User: The target is a bacterial S-adenosylmethionine decarboxylase, or a domain of it: MKIHDQYIDLAPTIIRKRLVIEGISSETFTKESMNKYMIELSKLMNMTIVSEPSFNFDIKYGLSSYMCWKESGMHIYTWEKNNDRPNFFSIDIYTCKDFDVSNIIKFTSNSFSIEELTWKY

The starting minibinder is: QTMAERLKGRKLRLQSGGQPVVNLLFEDLGDGNLRVTITFKPYDPDEELTDESFDPDAPGREVIVLESPDSEAEALFDEAMDIALDFLESLQ

Predicted structure:
Amino acid sequence: MKIHDQYIDLAPTIIRKRLVIEGISSETFTKESMNKYMIELSKLMNMTIVSEPSFNFDIKYGLSSYMCWKESGMHIYTWEKNNDRPNFFSIDIYTCKDFDVSNIIKFTSNSFSIEELTWKY
Amino acid sequence: QTMAERLKGRKLRLQSGGQPVVNLLFEDLGDGNLRVTITFKPYDPDEELTDESFDPDAPGREVIVLESPDSEAEALFDEAMDIALDFLESLQ
């Protein structure tokens, strides 16, 4: 068994792209607004939808969603505003297909009522 | 609510993983026009960023100003975002 103590690319010929997007919105997220965002993002990224978005609502933690693509998938977690935090979201995208980060960020910035956006890939 | 109404007064802060920050400020000019001010702040890991860090009158800032009629607000937003994202990519 080989265990590495730092990241190395064990399979350089396999495309693995990740994008984390996080932001603050002035509005609470809804199943309808998240579903619309996820479907439209899938089309923008030319992803093949395998299943409709799955949603979970927890009264303490808020609305979350997962969507599967043939090429991988995405998760969205949201936290509703309270005295200690804003309306916050975190989006994870993982896929074996190339994508245009700028187009995704521009689309996301125009979605919801976003006040701050940060991303990492 | 129109795109122009959603934008007027909006501030949007864009950051790519500790990269330089870009601030977009949308303002109502009156008489059916709006402005976006795009302020670029060079990255300094030792500095805490505040809204005052993006004062366009402060030294060392790059500033781009665009104006349009309210009826063209979607195009204005798209152009401002393209400028901001092109800047952030150019620093990588």

Where do they meet?

Advisor: The binder's first strand and the following loop pair, backbone to backbone, with the target strand from E115 to W119. Its second helix lies against target helix residues S102, I105, K106, S109 and N110, and reaches W119. The structures are computed, and every verdict on binding is a prediction from a modeled interface, not a measurement. Each design is made from the best one so far, the template.

User: How does a design with L12R, Q15D and M81Y compare with the template in affinity?

Advisor: It is predicted to fall far short. In the template, binder L12 rests on target I114, Q15 pairs with the target strand, and M81 lies against K106 and S109. The variant has no reliable placement, and the loss cannot be assigned to any one substitution.

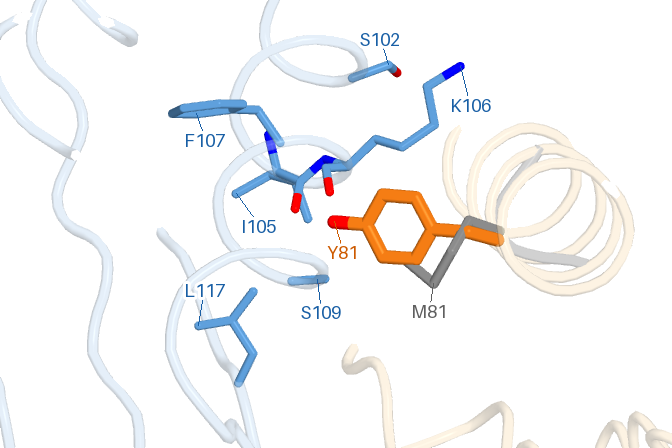
M81Y overlaid on the template's pose, with the old side chain gray, the new one orange and target residues, including K106 and S109, blue. Only one of the repeated predictions is pictured each time, with dashes for its possible hydrogen bonds; only those that persist from model to model count as bonds in the text.

User: Is L85P likely to harm binding?

Advisor: Yes, severe harm is predicted. L85, in the binder's second helix, nestles among target S102, I105, K106 and W119. Proline probably both distorts that helix and gives up this packing, and no dependable complex emerges.

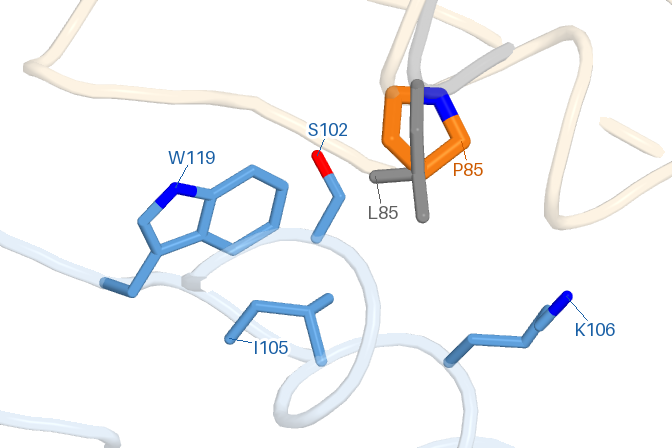
L85P overlaid on the template's pose, beside target S102, I105, K106 and W119.

User: Does M81H bring stronger binding?

Advisor: No, predicted binding weakens. Methionine's flexible, nonpolar chain fits against target K106 and S109. A stiffer, more polar ring may suit that spot poorly, though the variant's position is too uncertain to confirm this.

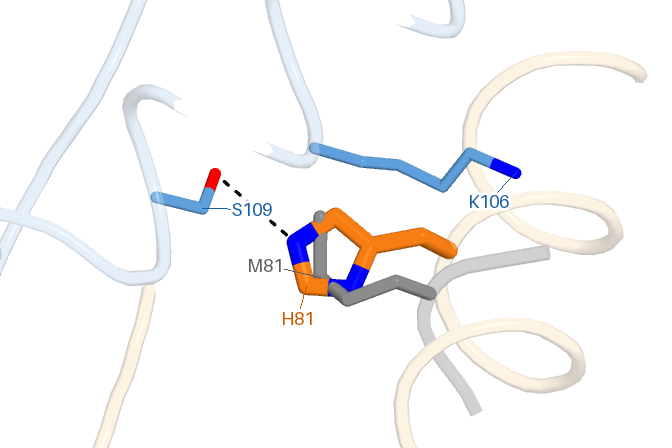
M81H beside target K106 and S109.

User: Does L12F leave affinity intact?

Advisor: No, predicted affinity drops sharply. Leucine on the binder's first strand touches target I114, while the phenylalanine variant cannot be placed convincingly. Both are hydrophobic, which suggests that size or shape matters here.

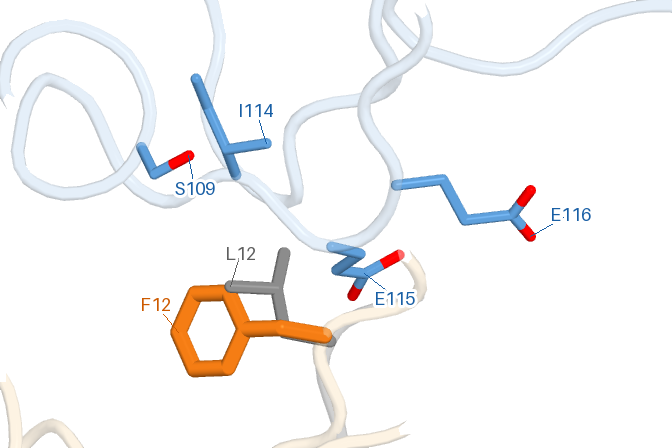
L12F overlaid on the template's pose, near target S109, I114, E115 and E116.

User: True or false: D82N costs some binding.

Advisor: False; it gains predicted binding and becomes the template. On the binder's second helix, a salt bridge to target K106 gives way to a hydrogen bond from the neutral amide. The lysine keeps a polar partner, but that exchange does not explain the gain.

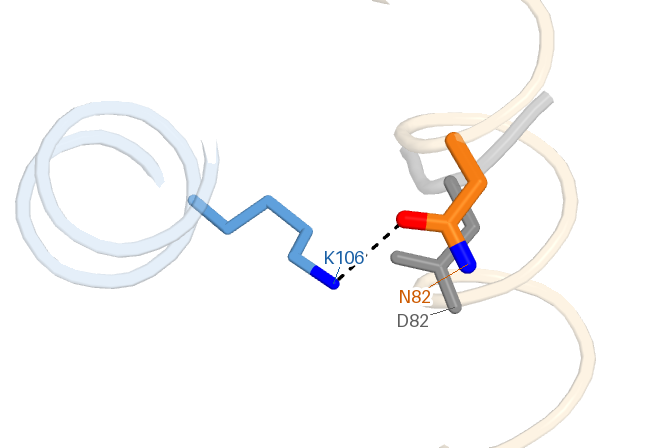
D82N beside target K106.

User: Does a design with L12D and G17L bind more tightly?

Advisor: No, it is expected to bind far less tightly. L12D puts a charge where leucine meets nonpolar target I114. G17L adds bulk to a loop residue whose backbone bonds to target W119. Either could be responsible, and there is no trustworthy structure to inspect.

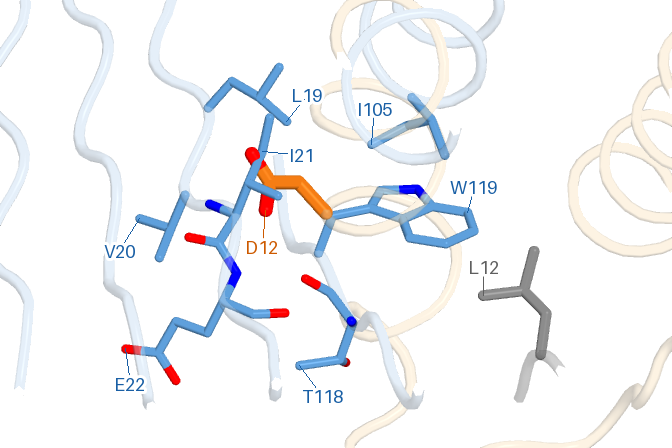
L12D overlaid on the template's pose, with target residues including I105, T118 and W119.

User: How does S16H compare with the template?

Advisor: It outperforms it in predicted affinity and is carried forward. Serine in this binder loop touches target W119 and hydrogen-bonds to it. Histidine gives up that bond but contacts both W119 and Y121, so its ring plausibly covers more of this aromatic patch.

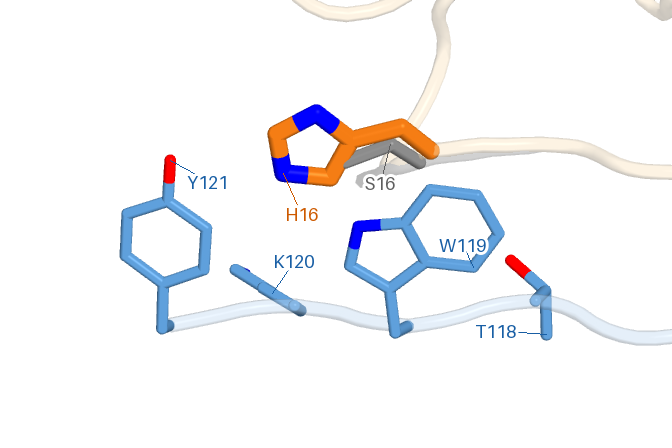
S16H beside target T118, W119, K120 and Y121.

User: Is L88F likely to be harmful?

Advisor: No, it is predicted to help, and it joins the template. Both side chains reach target W119 from the second helix, but an aromatic ring may fit the tryptophan better. Binder H16 also gains a hydrogen bond to the W119 backbone.

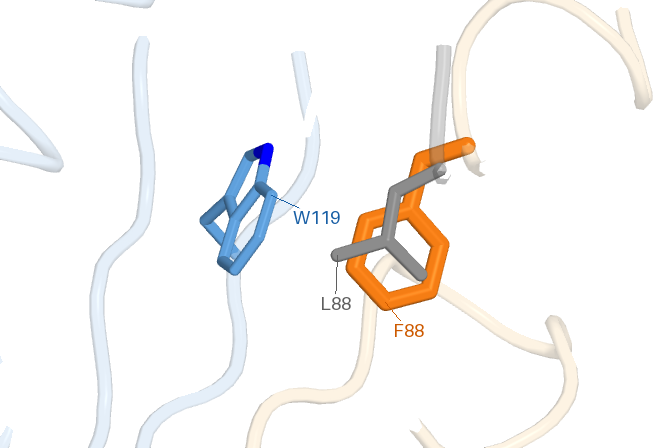
L88F beside target W119.

User: Does going back with N82D strengthen binding?

Advisor: No; predicted binding about matches the template, so N82 stays. The salt bridge to target K106 returns in place of the hydrogen bond. Asparagine's earlier advantage apparently depends on the surrounding sequence.

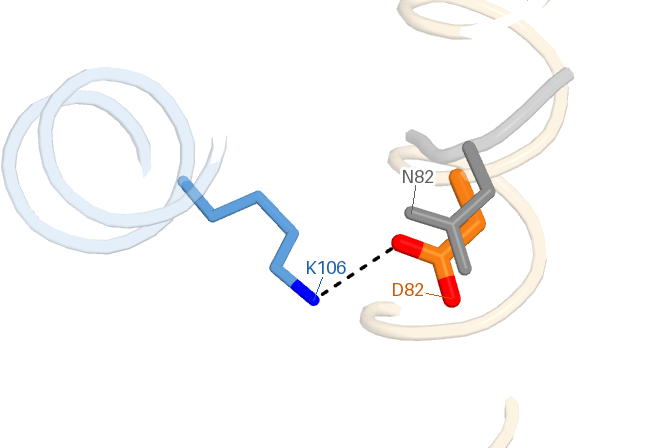
N82D beside target K106.

User: Does T2S leave affinity intact?

Advisor: Yes, computed affinity is essentially unchanged. Neither residue, in a loop at the binder's N-terminus, makes lasting contact with the target, so the lost methyl group probably matters little. The template keeps T2.

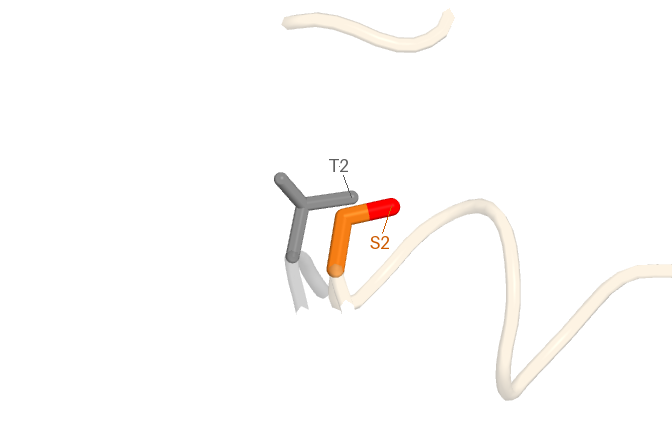
T2S, with no target residue near enough to draw.

User: True or false: K11G, R13I and H16V together cost some binding.

Advisor: True, a large loss is predicted. Binder K11 only grazes target I114 and E115, R13 pairs with E115 and L117 and leans on E116, and H16 covers W119 and Y121. The variant has no clear binding position. Glycine might loosen the strand, and the other substitutions might sacrifice side-chain contacts, but their effects cannot be separated.

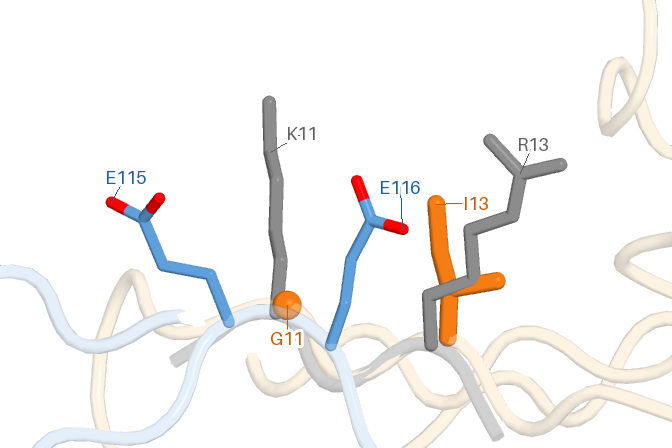
R13I and K11G beside target E115 and E116.

User: Does a design with P20Y and N82D bind more tightly?

Advisor: Yes, tighter binding is predicted, and both enter the template. D82 restores the salt bridge to target K106, but that substitution alone is neutral on the same template, which points to P20Y. Neither proline nor tyrosine there contacts the target steadily. Removing proline may instead stabilize the binder's second strand.

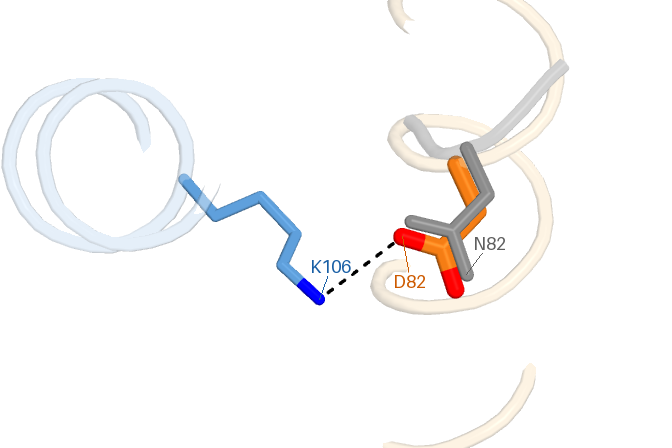
N82D with target K106.

User: How does the combination of H16K, D82Q and L85W compare?

Advisor: It falls short of the template in predicted affinity. Binder K16 still touches target W119 and Y121 but lacks histidine's hydrogen bonds to W119. Q82 lies against target K106 and hydrogen-bonds to it, while the salt bridges from both D82 and D78 disappear. W85 reaches target V101 and Y121 but leaves I105 and K106. These losses seem to outweigh the additions, including a bond from binder E89 to Y121, though no single cause is isolated.

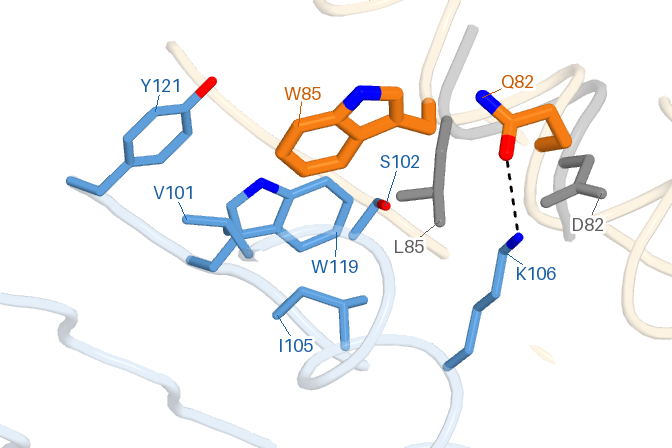
L85W and D82Q among target V101, S102, I105, K106, W119 and Y121.

User: Are R13Q, L14F and D82Q together likely to be harmful?

Advisor: Yes, weaker binding is expected. Binder Q13 keeps the backbone pairing but loses arginine's packing and salt bridge with target E116. F14 adds target S109 to leucine's contacts with L117 and W119, and Q82 trades the K106 salt bridge for a hydrogen bond and packing. Binder R10 also loses its bond to the S109 backbone. Any of these changes could contribute.

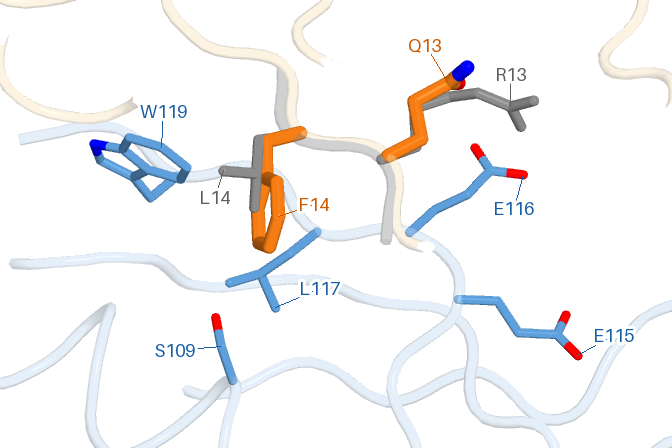
R13Q and L14F near target S109, E115, E116, L117 and W119.

User: Do R10H, Q15M and R61N bring stronger binding?

Advisor: Yes, stronger binding is predicted, and all three are kept. Binder M15 retains glutamine's backbone bonds to target L117 and T118 and adds packing against E116. H10 bonds to the target backbone at I114, dropping arginine's bond to S109. Loop position 61 has no steady target contact either way. The added packing is a possible explanation, but Q15M is not tested alone.

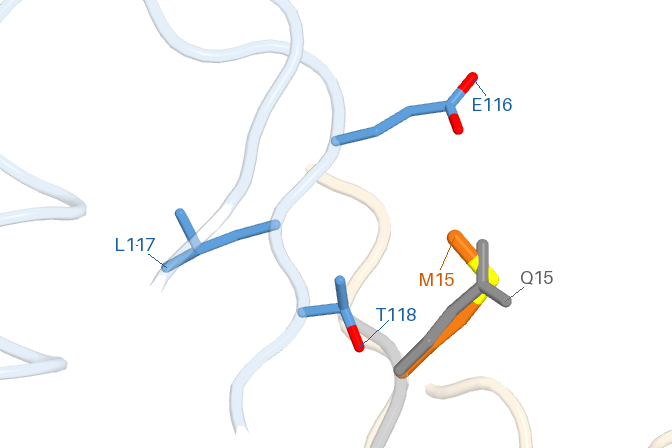
Q15M beside target E116, L117 and T118.

User: Does D82N leave this template's affinity intact?

Advisor: Yes, modeled affinity is about the same, and D82 stays. A hydrogen bond again replaces the salt bridge, suggesting that target K106 accepts either partner.

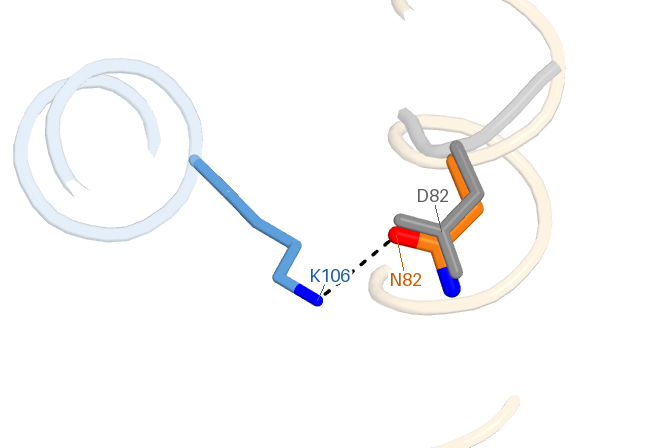
D82N with target K106.

User: Which design is best overall?

Advisor: The one carrying R10H, Q15M, S16H, P20Y, R61N and L88F. It is predicted to bind far better than the start, with a confidently modeled interface: QTMAERLKGHKLRLMHGGQYVVNLLFEDLGDGNLRVTITFKPYDPDEELTDESFDPDAPGNEVIVLESPDSEAEALFDEAMDIALDFFESLQ

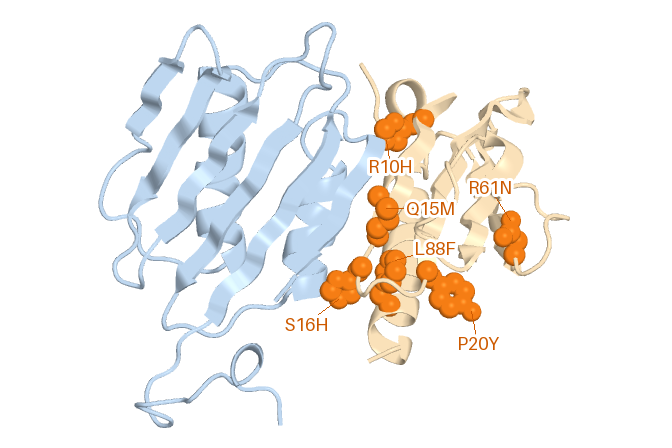
The whole final complex, with the target pale blue, the binder pale orange and side chains that differ from the start as orange spheres.

User: What does this target want from a binder?

Advisor: The predictions favor a binder strand paired with target E115 to W119, and hydrophobic or aromatic side chains around W119: binder L14, H16, L85 and F88. The rings at 16 and 88 each help as single substitutions. Along the strand, the favored design has leucine at 12 against target I114, with R13 and M15 against E116. Away from the interface, tyrosine appears preferable to proline at binder position 20.

Against the target helix, the predictions favor keeping nonpolar M81 and L85, with aspartate or asparagine at 82 for target K106. Binder F77 and D78 also contact that helix but are never varied.

They disfavor proline at 85, histidine at 81 and phenylalanine at 12. Charges at 12, replacements for R13 or H16, glutamine at 82 and tryptophan at 85 also call for caution, although those appear only in combinations.